The target is a ferredoxin from Streptomyces: MAETTTPTDVPTGALPLPLPALGMLSDAHRRGSRCAWCSTALTAETAVDAGERTAEDGGQLFPRGCRRCAAVAAYRLLQQHAPACDVCKVSAACPTAVAAVRLMREGGL

The starting antibody Fv, numbered sequentially along each chain: VH: QVQLQESGAELVRPGASVKLSCKASGYTFTNSLMNWVKQRPGQGLEWIGNIYPKNGSTNYNQKFKDKATLTVDKSSNTAYIQLSSPTSEDSAVYYCTRLDDDDSYWGQGTTLTVSA VL: DIQLTQSPALMSASPGEKVTMTCSASSSSYGRYWYQQKPRSSPKPWIYLIDRLQSGVPARFSGSGSGTSYSLTISSMEAEDAATYYCQQDFIFTYTFGGGTKLELK

Here is the predicted structure of the unmutated complex.
């Protein structure tokens, strides 16, 4: 009996950026066709993945943002994360911090 | 609305320890770093350090590491700075400030005068 | 370790003139900010995240920059813009202020 190999169950997806309140998100924001923050239309070349997630209402979200808005959200994430993170206190190599800084730089911060 | 109310002006002798306070309101005190900033008369702003009130963790500017001690009292939403062995170089306005958001919020400043 | 150099330390401008001041860091930072301070007042937030104006800041102000350098520009000087401006940088747990640029009305 041949054993099938399954992919890793833990996604290596994008950093889960803090979103606007769910009531402020349209269907286009939830599908990722418009920036979750400024509502500009996104293309494959312009979009930054803001992290797939399940909303409190049970709906699946595929949020995306423009580079600038994603960079701002990444900075907010870093501000919230670092004071509460023991790794950040002693190391510049915290994976969350490194990912946030990358998004910040890519969006011009 | 966020308010940071600092203690009143202090006049102290050299060497007499002093403790200044900053009472916070209008936000969840434990969720944001509280920063302290020094400004000598006619001079610029110097960051002294900060404290995370949830767990008391501190970060200091190396220049002030042996001068300032930052603490909080979570039950009264109050942050403190204690200055050891004050000299005339410690005469300044001391601000508490929250620097970790779109808006920063500043106390009104406490003037400390160290005179012989 | 991070050092911020503001330049110029002192400048004057007539009403209507364009004003530009700069802040240079010895290494990269995360948050980059500007504050305005007038005599006998606490510093006021002015520009955050390089180029975003705080509420109530006149549209004649702008910020720009990348990497280790950023600037504050006033497109047309007005009398109330005379103040000292400080840049500030955020390095996660630590913060640094520049030495200030004093802007005087000529």
């Amino acid at each position: 009996m041949a054993e099938t190999t399954t992919p890793t169950d833990v996604p290596t997806g994008a950093l889960p950026l803090p979103l606007p309140a769910l009531g402020m998100l349209s269907d286009a924001h939830r599908r990722g066709s418009r920036c979750a923050w400024c509502s500009t239309a996104l293309t494959a070349e312009t979009a930054v993945d803001a992290g797939e997630r399940t909303a409190e209402d049970g709906g699946q979200l595929f949020p995306r943002g423009c580079r600038r808005c994603a960079a701002v959200a990444a900075y907010r994430l870093l501000q919230q994360h670092a004071p509460a993170c023991d790794v950040c206190k002693v190391s510049a190599a915290c994976p969350t911090a490194v990912a946030a800084v990358r998004l910040m730089r890519e969006g011009g911060l | 609305q966020v308010q940071l109310q600092e203690s009143g002006a202090e006049l102290v002798r050299p060497g007499a320890s002093v403790k200044l306070s900053c009472k916070a309101s209008g936000y969840t005190f434990t969720n944001s770093l509280m920063n302290w900033v020094k400004q000598r008369p006619g001079q610029g702003l110097e960051w002294i350090g900060n404290i995370y009130p949830k767990n008391g963790s501190t970060n200091y500017n190396q220049k002030f590491k042996d001068k300032a001690t930052l603490t909080v009292d979570k039950s009264s939403n109050t942050a403190y700075i204690q200055l050891s062995s004050p000299t005339s170089e410690d005469s300044a306005v001391y601000y508490c400030t929250r620097l970790d958001d779109d808006d920063s919020y500043w106390g009104q400043g406490t003037t400390l005068t160290v005179s012989a | 370790d991070i050092q911020l150099t503001q330049s110029p330390a002192l400048m004057s401008a007539s009403p209507g003139e364009k004003v530009t001041m700069t802040c240079s860091a010895s290494s990269s930072s995360y948050g980059r900010y500007w504050y305005q301070q007038k005599p006998r007042s606490s510093p006021k937030p002015w520009i955050y995240l390089i180029d975003r104006l705080q509420s109530g800041v006149p549209a004649r102000f702008s910020g720009s920059g990348s990497g280790t350098s950023y600037s504050l520009t006033i497109s047309s000087m007005e009398a109330e813009d005379a103040a000292t401006y400080y840049c500030q940088q955020d390095f996660i747990f630590t913060y640094t202020f520049g030495g200030g640029t004093k802007l005087e009305l000529k």

All structures and effects described here were computed, and none was measured in an experiment.

## Design 1: light 93

With F to L at light position 93, the target was predicted to be held more tightly. In CDR-L3, the phenylalanine had rested against target A82, C88 and K89. Leucine kept A82 and K89 but traded C88 for P83, suggesting that a smaller, branched side chain fitted this helical patch better. This became the baseline.

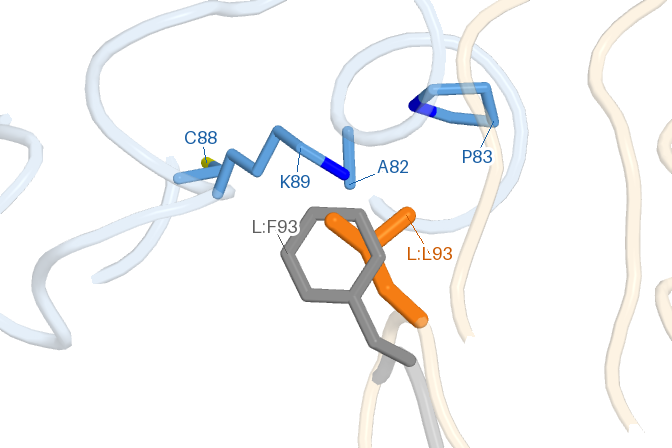
F to L at light 93 beside target A82, P83, C88 and K89, with the old side chain gray, the new one orange and the target blue. The close-ups each come from a single predicted structure, whose polar contacts are dashed; the text goes by what most predictions agree on, which may be fewer bonds.

## Design 2: light 52

As a result of R to F at light position 52, predicted affinity rose. The CDR-L2 arginine had placed its positive charge near target R68, whereas phenylalanine lay against both R68 and V72. Relief of repulsion and added nonpolar contact may both have helped. The change joined the baseline.

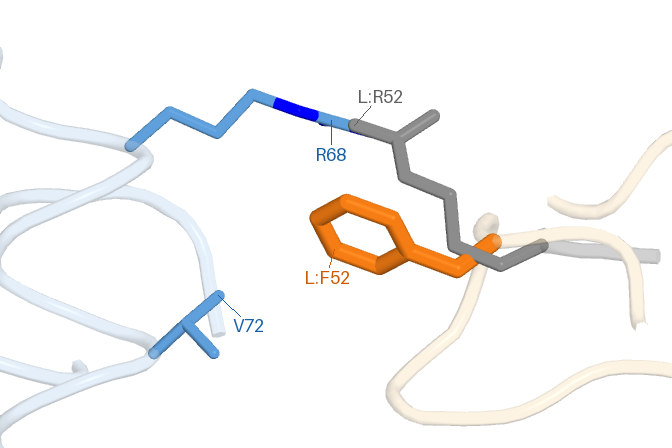
R to F at light 52, with target R68 and V72.

## Design 3: light 29

S to G at light position 29 probably made no difference to predicted binding. This CDR-L1 residue hydrogen-bonded to target R105 through its backbone, which glycine did as well. The baseline kept serine.

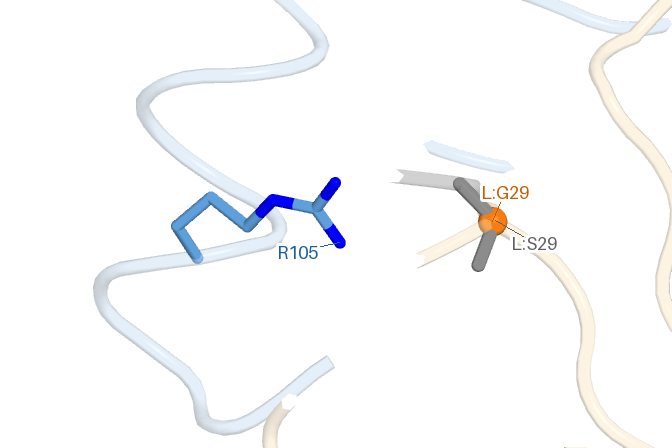
S to G at light 29, with target R105.

## Design 4: heavy 100 and 102

With D to S at both heavy positions 100 and 102, the modelled hold on the target was about equally tight. In CDR-H3, position 100 retained its backbone hydrogen bond to target Q79, while the salt bridge from 102 to target R76 became a hydrogen bond. Neither negative charge seemed essential, and the baseline stood.

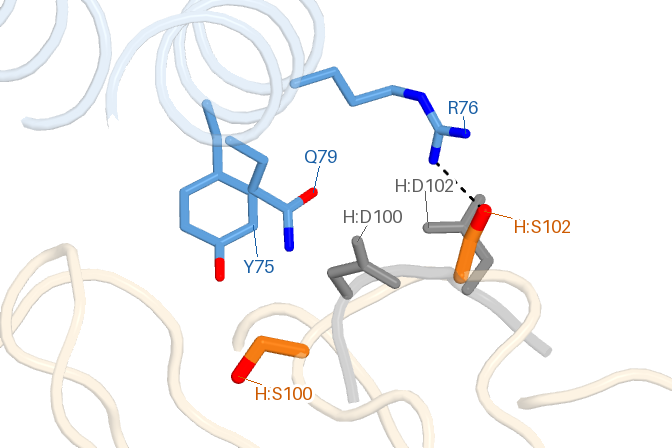
D to S at heavy 100 and 102, with target Y75, R76 and Q79.

## Design 5: heavy 100 and light 91

After D to L at heavy position 100 and F to Y at light position 91, predicted affinity was essentially unchanged. Heavy L100 lost the backbone bond to target Q79 and only grazed it, while neither ring at light 91 made lasting contact. Heavy D101 gained contacts with target Y75 and R76, including a salt bridge to the latter, perhaps offsetting the loss. Neither change was kept.

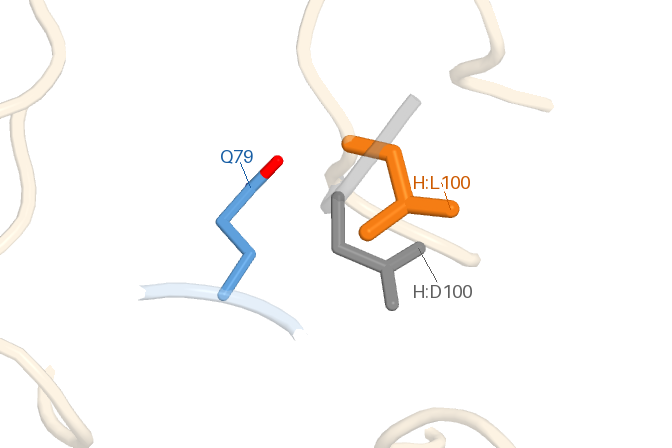
D to L at heavy 100, with target Q79.

## Design 6: light 48

Y to F at light position 48 had little effect on computed binding. This framework tyrosine had only brushed target R76, and phenylalanine made no consistent contact, so there was apparently little to lose. Tyrosine stayed.

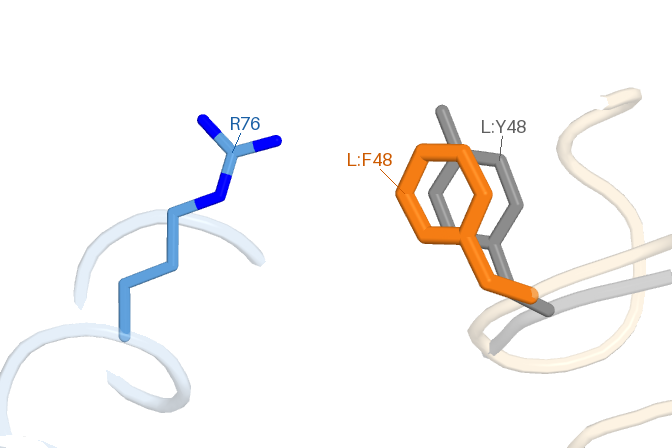
Y to F at light 48, with target R76.

## Design 7: heavy 102

With D to K at heavy position 102, the target was expected to be held about as tightly as by the baseline. The charge reversal removed a salt bridge to target R76, which lysine scarcely reached. Heavy D101 formed that bridge instead, a likely reason the loss was tolerated. The baseline was unchanged.

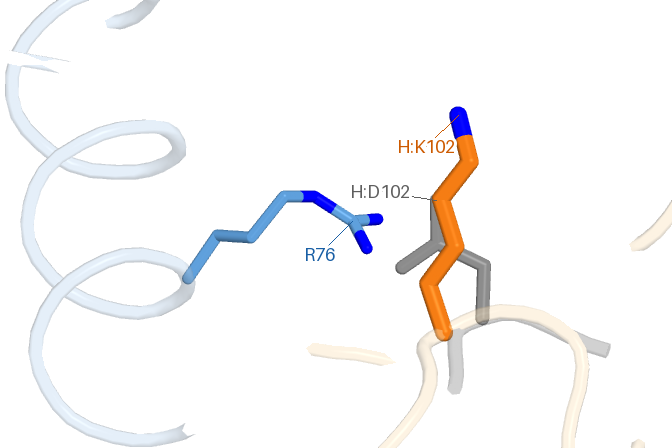
D to K at heavy 102, with target R76.

## Design 8: heavy 100 and light 30

D to Q at heavy position 100, with Y to F at light position 30, brought no clear gain or loss in predicted affinity. Light F30 touched target Y75, V101 and M104 as tyrosine had, suggesting the hydroxyl was dispensable. Heavy Q100 gave up the backbone bond to target Q79 and light L49 lost target L109, while heavy D101 again paired with target R76. The changes were dropped.

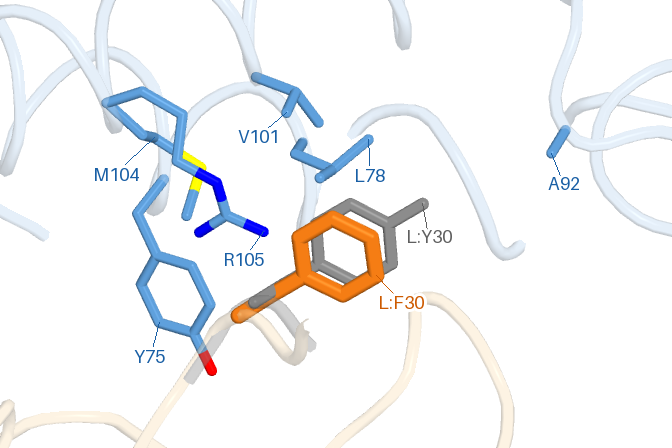
Y to F at light 30, with target Y75, L78, A92, V101, M104 and R105.

## Design 9: heavy 100 and 102

Together, D to L at heavy position 100 and D to K at heavy position 102 improved predicted binding. Leucine replaced the backbone bond to target Q79 with packing against Q79 and R76. Lysine lost the salt bridge and sat near the like-charged R76, but heavy D101 and D103 both now bridged to that arginine, and D101 also touched target Y75.

Each change had appeared in an earlier design without benefit, so the credit belonged to the pair, which may have let the loop present its other aspartates better. Both entered the baseline.

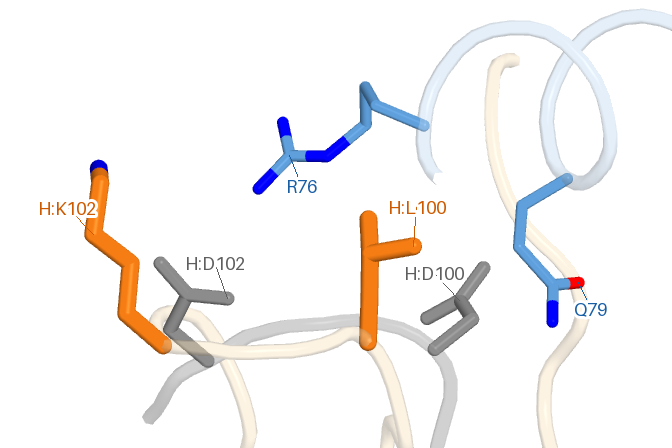
D to L at heavy 100 and D to K at heavy 102, with target R76 and Q79.

## Design 10: heavy 54

With K to G at heavy position 54, the modelled grip stayed much the same. Neither residue at this CDR-H2 site engaged the target consistently. Neighboring heavy N55 gained a hydrogen bond to the backbone of target P83, without evident benefit. Lysine remained.

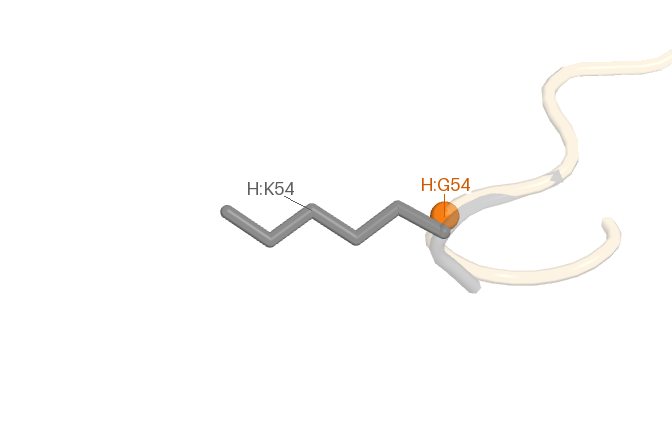
K to G at heavy 54, with no target residue close enough to draw.

## Design 11: light 29

When S to G at light position 29 was tried on the newer baseline, predicted affinity neither rose nor fell appreciably. The backbone bond to target R105 again survived without the side chain. Serine was retained.

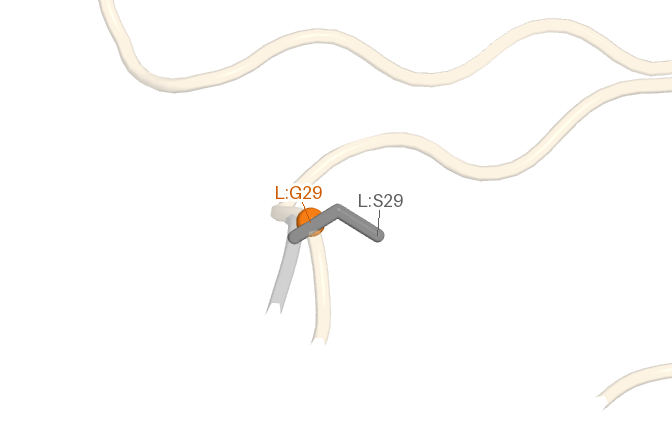
S to G at light 29, with no target residue close enough to draw.

## Design 12: heavy 99

L to I at heavy position 99 likely left modelled binding where it was. Leucine had no lasting target contact, and isoleucine only skimmed target Q79, so this CDR-H3 side chain seemed peripheral. The baseline kept leucine.

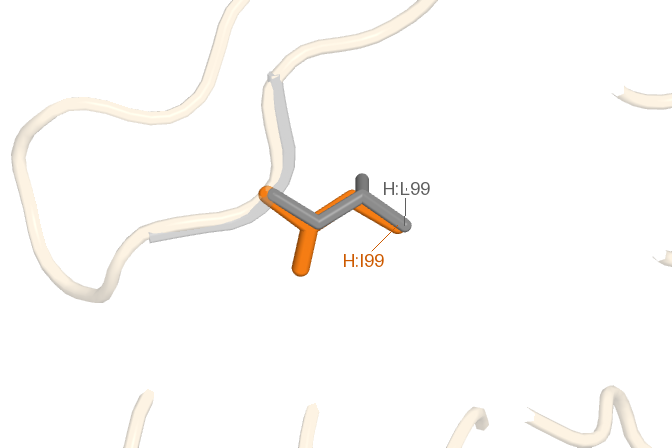
L to I at heavy 99, with no target residue close enough to draw.

## Design 13: light 49

With L to P at light position 49, the target was predicted to be held more weakly. The CDR-L2 leucine had covered target V72, Y75 and L109, and proline missed V72. Light D51 also lost its salt bridge to target R68, and light R32 lost its bond to the target L109 backbone, although it moved away from the like-charged R105.

New contacts from light I50 to target R68 and V72, and from light I92 to target Y75, did not compensate. Proline's constrained backbone may have disturbed the surrounding loops. Leucine stayed.

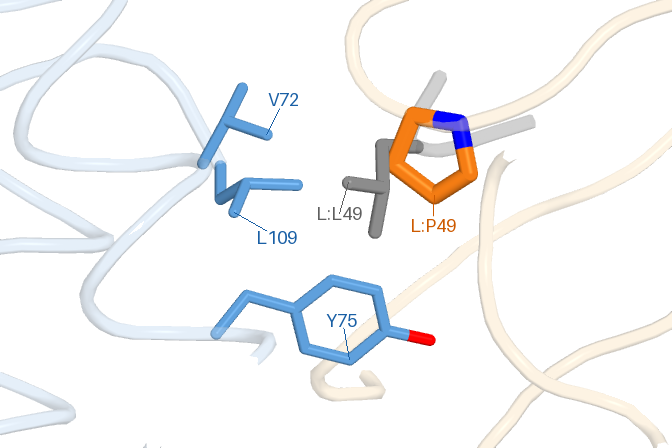
L to P at light 49, with target V72, Y75 and L109.

## Design 14: heavy 99 and light 90

Following L to I at heavy position 99 and D to E at light position 90, computed affinity was about level. The longer CDR-L3 glutamate kept its hydrogen bond and packing with target Y75 and added a bond to Q79, while heavy I99 merely grazed Y75. Light Y30 and heavy D101 gained packing, but light R32 lost its bond to target L109 and light I92 left target A92. These shifts may have cancelled, and neither change was adopted.

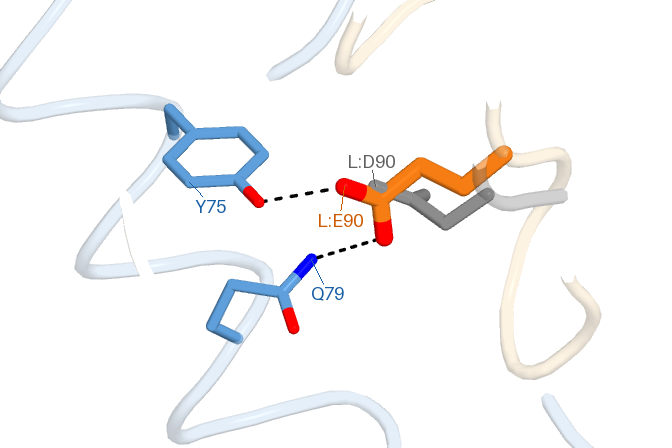
D to E at light 90, with target Y75 and Q79.

## Design 15: light 33

Y to V at light position 33 impaired predicted binding. The CDR-L1 tyrosine had both hydrogen-bonded to target Y75 and rested against it. Valine, short and without a hydroxyl, did neither, which probably explained much of the decline. Heavy L100 also lost target R76 and light I92 lost target A92, though heavy L99 gained a backbone bond to target Q79. The baseline kept tyrosine.

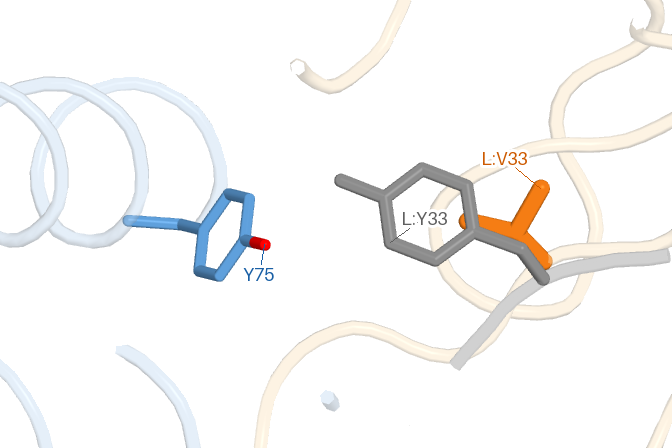
Y to V at light 33, with target Y75.

## Design 16: heavy 100

With L to H at heavy position 100, the expected hold on the target was weaker. Leucine had lain against target R76 and Q79, whereas histidine hardly touched Q79, and light Y95 lost its hydrogen bond to that glutamine. Polar residues here had been tolerated in earlier designs, so the loop may have come to rely on leucine's packing once heavy K102 was present. Leucine was retained.

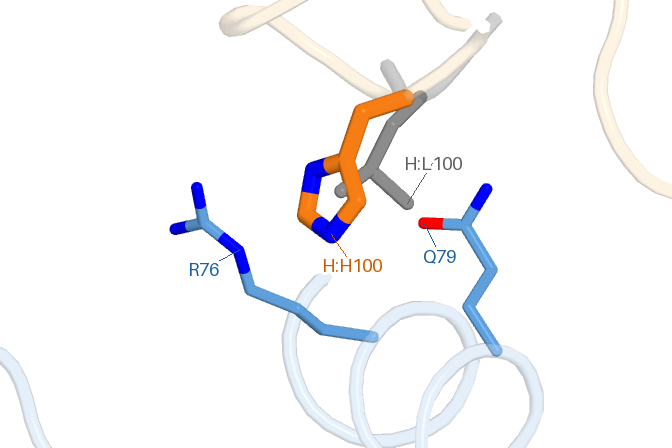
L to H at heavy 100, with target R76 and Q79.

## What the predictions favor

Design 9 was the best overall, with a confidently modelled interface and far better predicted binding than the start. It carried F to L at light 93, R to F at light 52, D to L at heavy 100 and D to K at heavy 102.

Its sequence: VH: QVQLQESGAELVRPGASVKLSCKASGYTFTNSLMNWVKQRPGQGLEWIGNIYPKNGSTNYNQKFKDKATLTVDKSSNTAYIQLSSPTSEDSAVYYCTRLLDKDSYWGQGTTLTVSA VL: DIQLTQSPALMSASPGEKVTMTCSASSSSYGRYWYQQKPRSSPKPWIYLIDFLQSGVPARFSGSGSGTSYSLTISSMEAEDAATYYCQQDFILTYTFGGGTKLELK

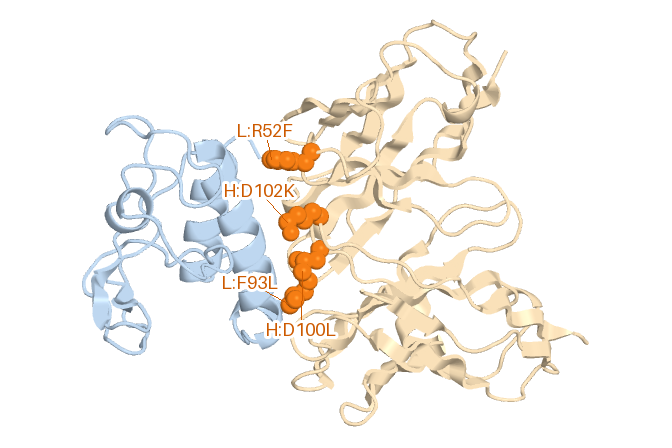
The whole final complex, with the target pale blue, the binder pale orange and the side chains that differ from the start as orange spheres.

The predictions favored nonpolar side chains against the target's helices: leucine at light 93 for A82, P83 and K89, phenylalanine at light 52 for R68 and V72, and leucine at light 49 for V72, Y75 and the L109 outside them. Target Y75 was best served by partners that both packed and hydrogen-bonded, namely tyrosine at light 33 and an acidic residue at light 90.

The target's arginines suited nearby acids, with light D51 at R68 and heavy D101 and D103 at R76, the latter two in a loop carrying heavy L100 and K102 together. Heavy L33 and Y52 against target P83, and heavy S57 and N59 bonding to target K89, persisted but were never varied.

The modelling argued against arginine at light 52, proline at light 49, valine at light 33 and, in the final loop, histidine at heavy 100. The changes tried at light 29 and 48 and heavy 54 and 99, where side chains contributed little contact, offered no predicted gain.